Scientist: The target is a bacterial SprT-like domain-containing protein.

Target sequence: MDNPIQTFDNPLQQQVEARTQQLLATARLHFQQDPGRVVIRFDLTGKAAGMAMFPYRGTPVIRYNALLLAENREDFLTRTVPHEVAHVVARQLFGKRIKPHGAEWRQVMQLFGAEASRCHNYDVSRSVRRRLKRYAYRCGCRTHQLSSIRHNRVKRGQTYHCLACKQPLIALEKSDPSDR

Starting binder: MDFLKDFDEEDFEFLVDIFYEFYKENPDLSYEELLELIWENFGYYPYPYGYEDDKFIEYLAEEVFLRLRR

Co-folded model of the target and the binder:
């Protein structure tokens, strides 16, 4: 009995997996070197469609944004997937000191027949809006919406000032710092 | 404070989440080790400019480090 290989239930995610393996095989044959395996996850959030990440130890990981995949199916397979696989190939074959979007990556993108754009032009509004929490603050003249990052820094003693009125920002709804 | 207008705060927030989720199983990383790992991986985020600034990367590493310590 073979050990089960983790598969993806979503047909688009299965296509991303298959495309990834095809591109790795193409690179292996062209460069006569094995770029190795990658782990694929569909857990990326925010504005980025994908990101190649290299762990402290172990197999490189490509994380894809499932929402952006679902909304941009054709472009994701023809642009995003080659973009991320090319990062893995370039780093594994040419070393970690290369520039990620430099000549080595561009060479691999050309091999894949893919446009070497650094950024996608997908609509990210739904992906961004779902993930970001905002905290209301007031100065002497207006209300401000702070990110969780700045909010947590305020809780740790940071003070922010309004650029217009110069007064400090005060939370409209105090966070309770006690964690139970 | 100017809310860090030189870079997209939303990208910063997403990058903190991205790196925390990636390294959360390595909670014993020192700050210096984490900073090096983030520096090595930061350039694979697709949005250019400001995100290769040492200050941006230091802020990012600090936030990830603090989350790993919770």
């Amino acid at each position: 009995m073979d050990n089960p290989i983790q598969t993806f239930d979503n047909p688009l995610q299965q296509q991303v997996e298959a495309r990834t393996q095809q591109l790795l095989a193409t690179a292996r044959l062209h460069f006569q070197q094995d770029p190795g395996r990658v782990v694929i996850r569909f857990d990326l959030t925010g504005k980025a469609a994908g990101m190649a990440m290299f762990p402290y130890r172990g197999t490189p990981v490509i994380r894809y944004n499932a929402l952006l995949l679902a909304e941009n199916r054709e472009d994701f397979l023809t642009r995003t997937v080659p973009h991320e696989v090319a990062h893995v190939v370039a780093r594994q074959l040419f070393g970690k000191r290369i520039k990620p979007h430099g000549a080595e990556w561009r060479q691999v993108m050309q091999l894949f027949g893919a446009e070497a754009s650094r950024c996608h032009n997908y609509d990210v509004s739904r992906s961004v809006r779902r993930r970001l929490k905002r905290y209301a603050y007031r100065c002497g003249c207006r209300t401000h919406q702070l990110s969780s990052i700045r909010h947590n820094r305020v809780k740790r003693g940071q003070t922010y000032h309004c650029l217009a009125c110069k007064q400090p920002l005060i939370a409209l709804e105090k966070s309770d710092p006690s964690d139970r | 404070m100017d809310f860090l207008k030189d870079f997209d705060e939303e990208d910063f927030e997403f990058l903190v989440d991205i790196f925390y989720e990636f390294y959360k199983e390595n909670p014993d990383l020192s700050y210096e080790e984490l900073l090096e790992l983030i520096w090595e991986n930061f350039g694979y985020y697709p949005y250019p400019y400001g995100y290769e600034d040492d200050k941006f990367i230091e802020y990012l590493a600090e936030e990830v480090f603090l989350r790993l310590r919770r």

Every structure and outcome we discuss is a model's prediction, not a laboratory measurement.

The first candidate is Y47A. The binder's Y47 rests on target K47, A48 and C119, and hydrogen-bonds to H120 and the K47 backbone. Would the mutation be expected to raise or lower predicted binding?

Colleague: Lower it, most likely. Alanine keeps no stable contact, and binder P48 loses target R118. A methyl group is probably too short to reach this surface.

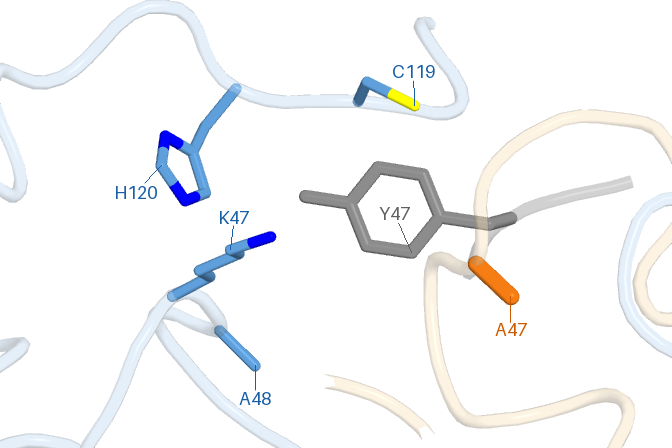
Y47A beside target K47, A48, C119 and H120, with the old side chain gray, the new one orange and target residues blue. These views use one predicted model apiece and draw its polar contacts as dashes; the description keeps to bonds found in a majority of the models.

Scientist: Binder P46 sits against target A48. Is P46A expected to bind worse than the parent sequence?

Colleague: Yes, far worse in the prediction. Alanine only grazes target A49, G50 and E84, and binder F14 and I18 lose some packing. Proline restricts the backbone, so it may help shape this loop in a way alanine cannot.

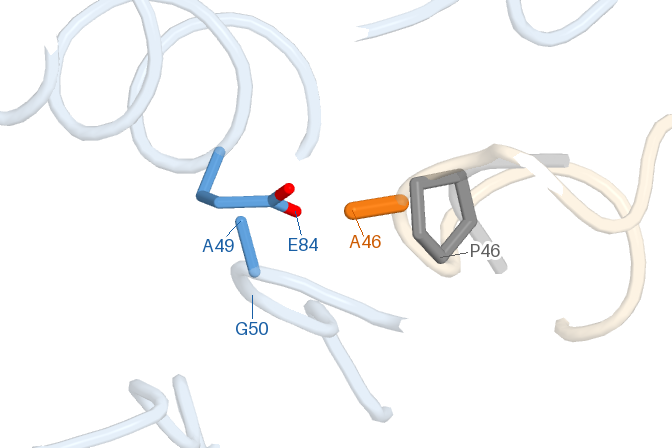
P46A near target A49, G50 and E84.

Scientist: Take F3P, F14M and F22R together. Binder F3 has no stable contact, F14 lies on target T45, G46, V128, R131 and L132, and F22 on M53, F54, P55 and V61. Is this a predicted improvement?

Colleague: No, it's a large step backward, and the model cannot place the binder with confidence. Putting charged arginine on F22's hydrophobic patch is a plausible cause, but the three effects can't be separated.

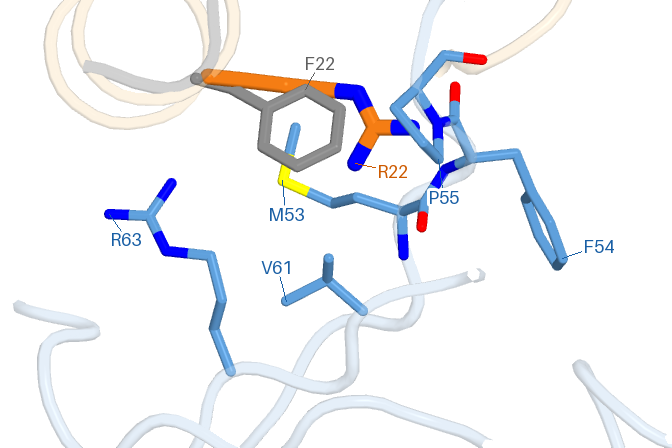
F22R, laid onto the earlier pose, with target M53, F54, P55, V61 and R63.

Scientist: Another candidate combines F14E, E40D and R67L. Binder F14 has the contacts just described, E40 forms a salt bridge with target K96, and R67 brushes S148 and I149. Would it be predicted to bind better or worse?

Colleague: Better, by prediction, so it becomes the parent sequence. E14 lies against target G46 and hydrogen-bonds to the K47 backbone, D40 pairs with R91 instead, and L67 has no lasting contact. Acidic groups may suit these basic surroundings, though no single mutation can take the credit.

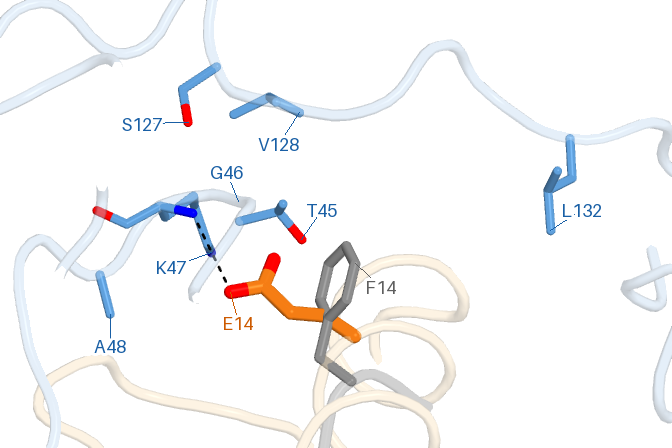
F14E among target T45, G46, K47, V128 and L132.

Scientist: Now D2Y, F22L and D40N. In this parent, binder D2 touches target Y160 and hydrogen-bonds to Q158 and the H161 backbone. F22 covers its hydrophobic patch and D40 pairs with R91. Would these raise or lower predicted binding?

Colleague: Lower it sharply, and the pose shifts. Y2 has no stable contact, L22 keeps only target M53 and P55, and neutral N40 loses the salt bridge. Any of these losses could contribute.

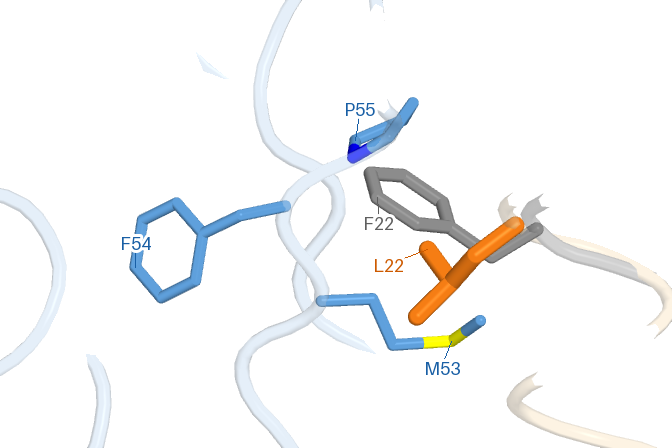
F22L with target M53, F54 and P55.

Scientist: Binder F3 now leans on target H161, L163 and K166. Is F3H predicted to bind worse than the parent sequence?

Colleague: No, it should be about the same. Histidine holds none of those contacts, while binder L4 trades target L146 for Y160. The N-terminal loop may be adaptable enough to compensate. The parent stays, as it does after any tie.

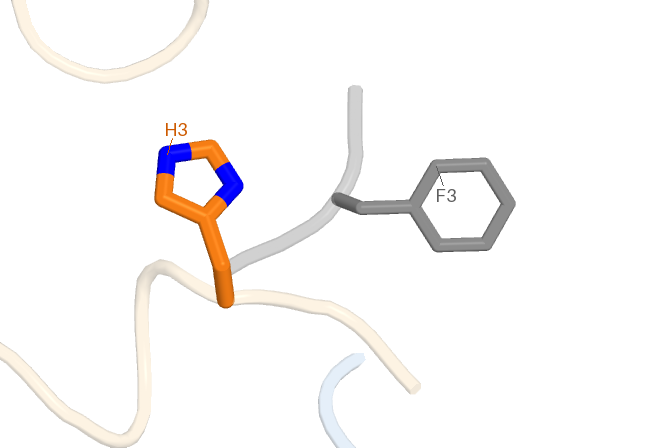
F3H, with no target residue near enough to draw.

Scientist: Binder E62 only skims target R153. Is E62H a predicted improvement?

Colleague: No, it's on par. Histidine makes no lasting contact, and the glutamate was probably contributing little.

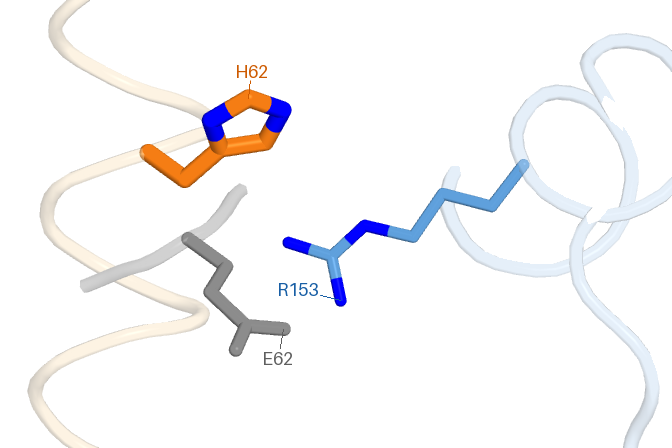
E62H near target R153.

Scientist: Binder L37, in the second helix, touches target Y56. Would modelled binding be better or worse after L37T?

Colleague: Better, the model says, and this is the new parent sequence. The smaller, more polar threonine still touches Y56. Elsewhere, binder E13 gains a hydrogen bond to target S148 and E14 a salt bridge to R131, while D2 and F3 lose contacts. The benefit may be indirect, since the local contact doesn't explain it.

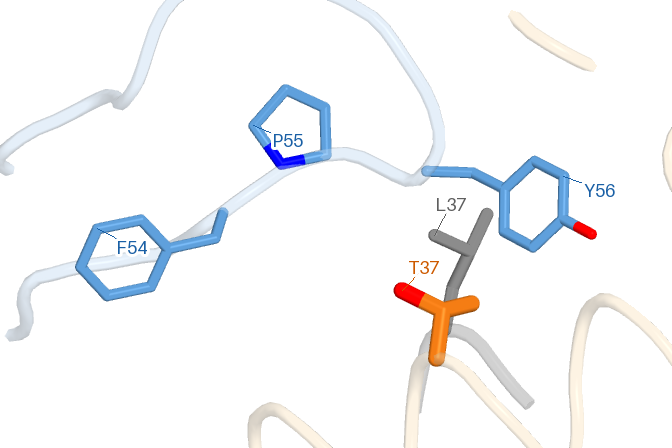
L37T beside target F54, P55 and Y56.

Scientist: The binder's C-terminal R70 has no stable contact. Would R70A raise or lower predicted binding?

Colleague: Neither; it is expected to leave binding unchanged. Alanine is equally uninvolved. Binder E9, E10 and F12 each lose a contact, at no apparent cost.

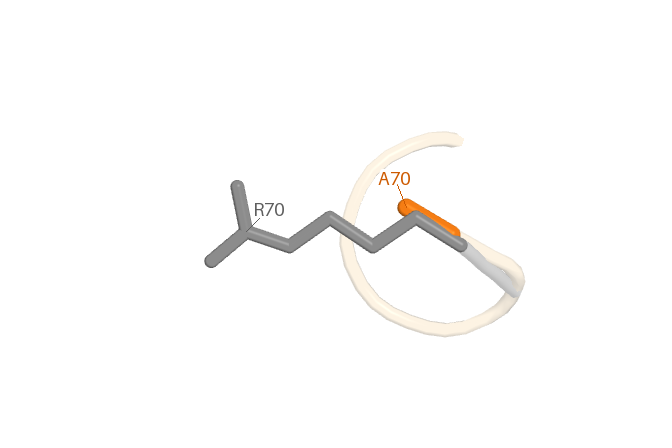
R70A, with no target residue within drawing range.

Scientist: Consider D17W, E21W and P46D. Binder D17 grazes target T45, and E21 grazes R41 and R63. P46 rests on A48, with a backbone hydrogen bond to R118. Is this candidate predicted to bind worse?

Colleague: No, about the same is expected. Neither tryptophan finds real packing. D46 hydrogen-bonds to target H83 and H101, though it sits near the like-charged E84. Those bonds might make up for losing proline, as alanine could not, but the other mutations cloud the comparison.

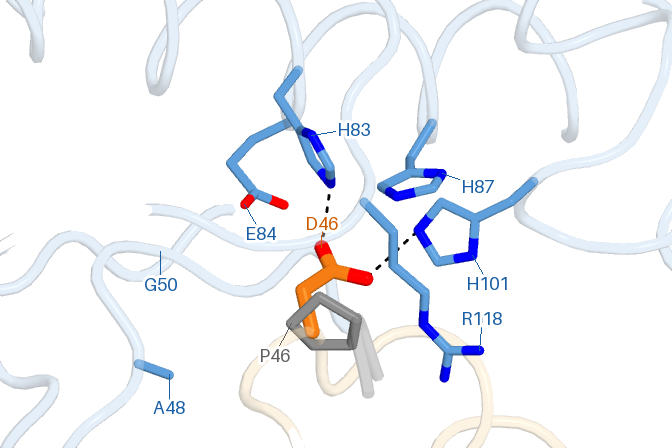
P46D among target A48, H83, E84, H101 and R118.

Scientist: Binder Y44 nestles against target M51, F54, H87 and P100. Is Y44H an improvement?

Colleague: No, it's predicted to be a big step backward. Histidine keeps three of those partners but loses M51. Binder I18 also loses target M53, and E14 loses R131, despite some new contacts elsewhere. The smaller, more polar ring probably fills this largely hydrophobic site less well.

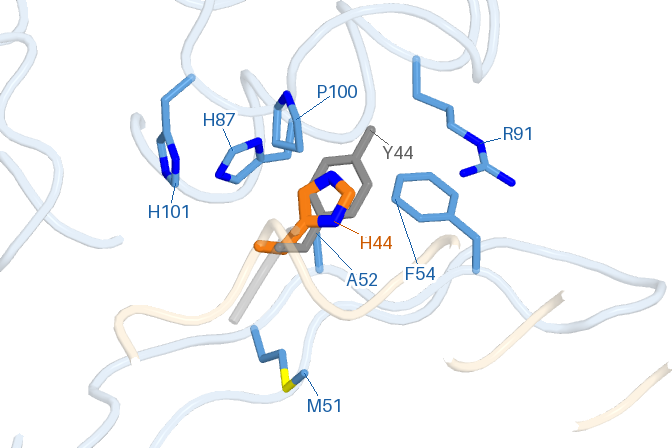
Y44H among target M51, F54, H87 and P100.

Scientist: Binder Y47 currently touches target K47 and C119, and still has both hydrogen bonds. Would predicted binding be better or worse after Y47R?

Colleague: Neither, it should be similar. Arginine loses the hydrogen bonds but still lies along target K47, despite their like charges. Since alanine fared worse in the starting design, a side chain long enough to pack here may matter more than those bonds.

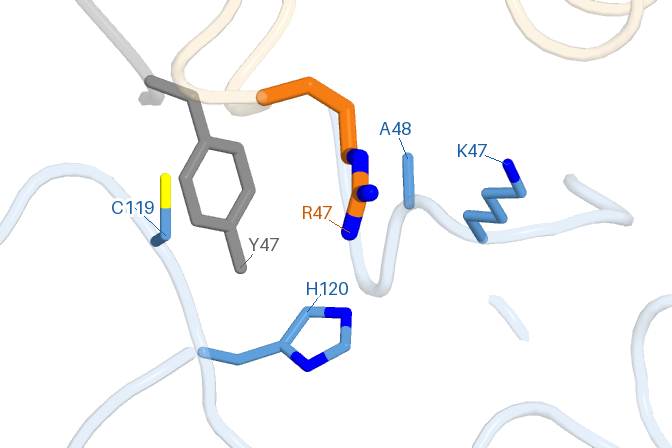
Y47R beside target K47, A48, C119 and H120.

Scientist: What about D17E alone, where the binder's aspartate just brushes target T45? Would it raise or lower predicted binding?

Colleague: Neither, most likely. The longer glutamate forms a salt bridge with target R134 and touches S147. However, the pose shifts, and binder E9 loses its bonds to S147 and R150. The gains and losses seem to cancel.

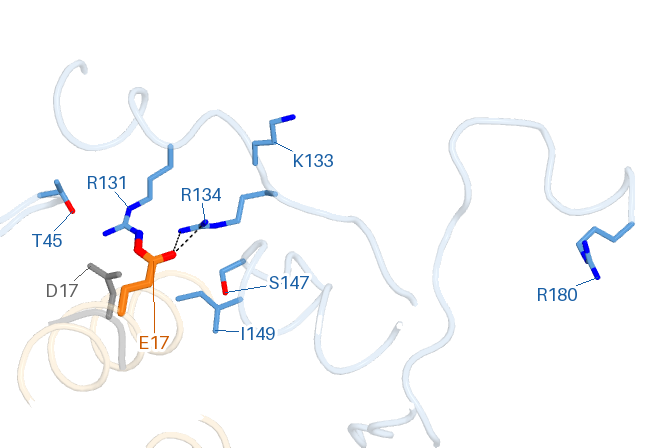
D17E with target T45, R134, S147 and I149.

Scientist: Binder P48 lies against target R118. Is P48A expected to bind worse than the parent sequence?

Colleague: No, it is predicted to bind better, and it becomes the parent. Alanine itself has no stable contact. Binder D2 regains target Q158 and F3 regains H161 and L163, while E13 loses S148 and E14 loses R131. A freer loop may let the binder settle differently, but the contacts give no clear explanation.

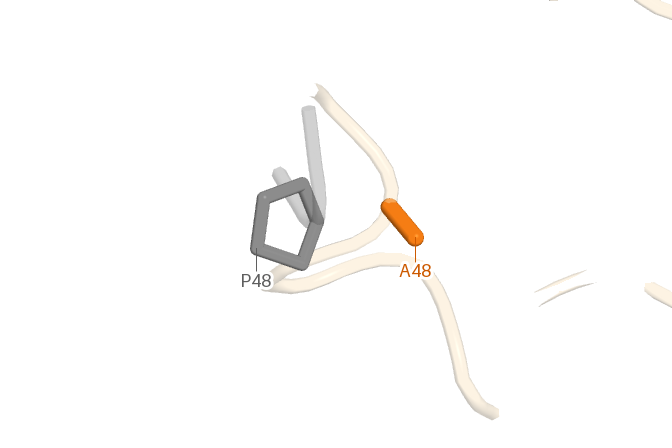
P48A, with no target residue close enough to show.

Scientist: Binder E13 packs against target L132 and I149. Is E13D a predicted improvement?

Colleague: No, it's on par. The shorter aspartate hardly reaches either residue, which suggests that this packing adds little.

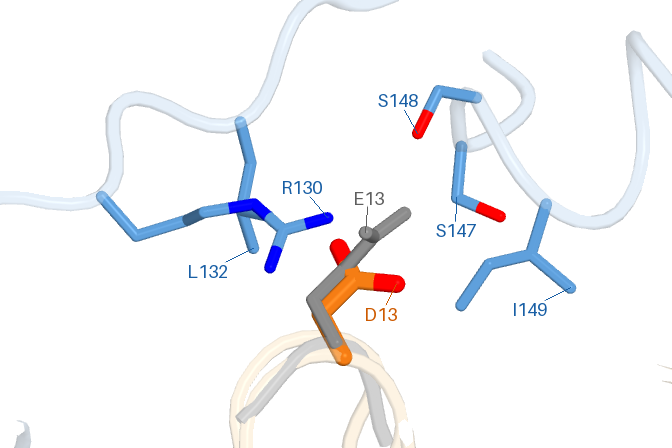
E13D near target L132, S147, S148 and I149.

Scientist: Binder E21 makes only glancing contact with target R63. Would computed binding be better or worse after E21R?

Colleague: Neither, it should be similar. Arginine merely skims target D43, T45 and R63. This position is probably too peripheral for the charge reversal to matter.

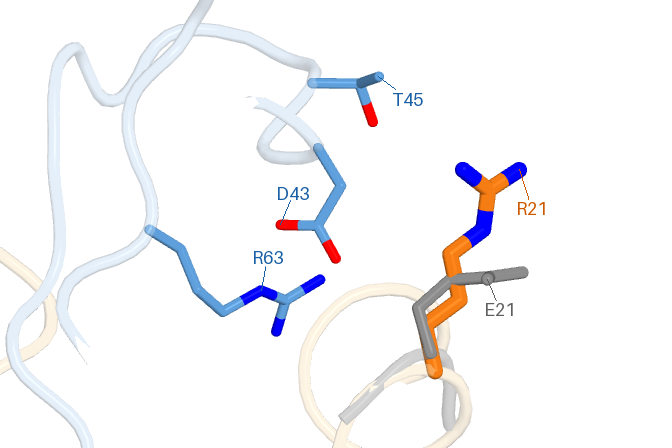
E21R near target D43, T45 and R63.

Scientist: Binder F7 rests on target R150. Would F7Y raise or lower modelled binding?

Colleague: It would likely leave it unchanged. Tyrosine doesn't hold that contact, and binder D2 gains a backbone hydrogen bond to target H161. Again, the N-terminal loop seems forgiving.

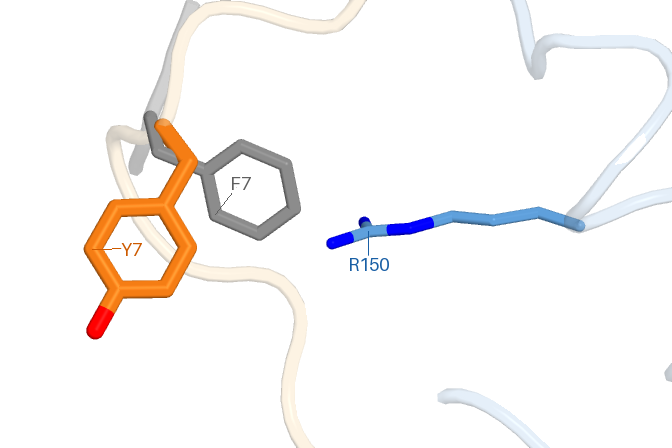
F7Y beside target R150.

Scientist: Take K5R, F22I and E25I. Binder K5 hydrogen-bonds through its backbone to target R150, F22 covers M53, F54, P55 and V61, and E25 forms a salt bridge with R41. Is this candidate expected to bind worse?

Colleague: Yes, it's predicted to be worse than the parent sequence. R5 keeps the backbone bond, but I22 reaches only target M53 and V61, I25 cannot form the salt bridge, and binder Y44 loses target M51. Reduced packing and the lost charge pair are both plausible causes.

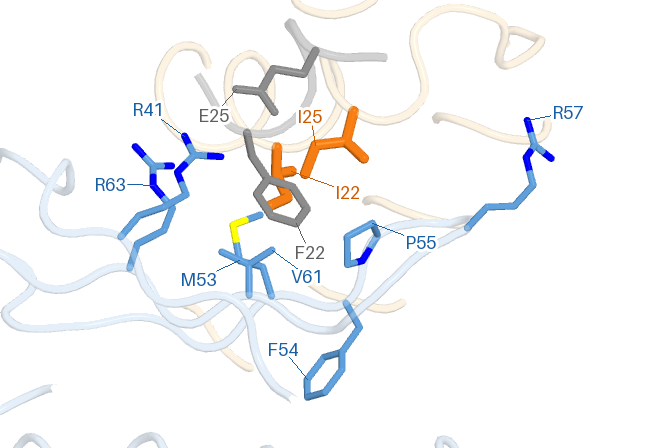
F22I and E25I with target R41, M53, F54, P55 and V61.

Scientist: Which design comes out best overall?

Colleague: The one carrying F14E, L37T, E40D, P48A and R67L. It is predicted to bind far better than the starting binder, with a confidently modelled interface.

Final binder: MDFLKDFDEEDFEELVDIFYEFYKENPDLSYEELLETIWDNFGYYPYAYGYEDDKFIEYLAEEVFLLLRR

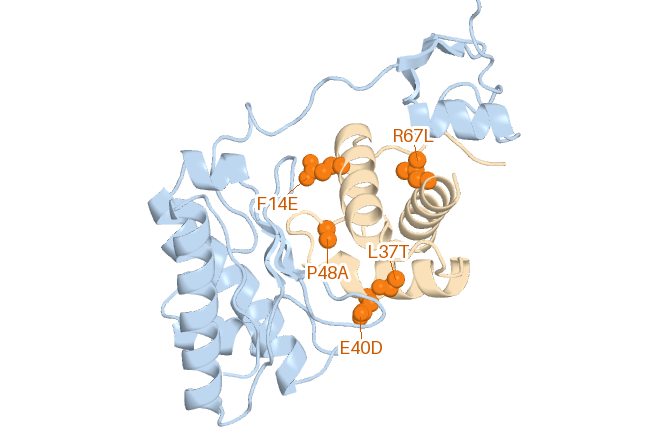
The final complex, with the target pale blue, the binder pale orange and the side chains that differ from the start as orange spheres.

Scientist: So what does this target want from a binder?

Colleague: The predictions favor large aromatic side chains over the target's hydrophobic surface around M51, M53, F54, P55 and V61. Binder F22 and Y44 cover it, helped by I18 and F19. Histidine at 44 is costly, and every candidate replacing F22 fares worse, though always with other mutations present.

In the binder loop that follows Y44, they favor proline at 46, with aspartate a possible substitute, and a long side chain at 47. Alanine is best avoided at both, yet is preferred to proline at 48. Threonine is favored over leucine at 37, beside target Y56.

Around that core, the best design meets basic target residues with acids: E9 with R150, D11 with K47, E25 with R41, D40 with R91, and E62 and E63 with R153. These pairs may not all matter, since E62H makes no predicted difference in an earlier parent and the new salt bridge from D17E brings no net gain. Binder positions 3, 7, 13, 17, 21 and 70 also tolerate the single mutations tried. The predictions favor varying those edges while preserving the aromatic core and avoiding smaller or charged side chains within it.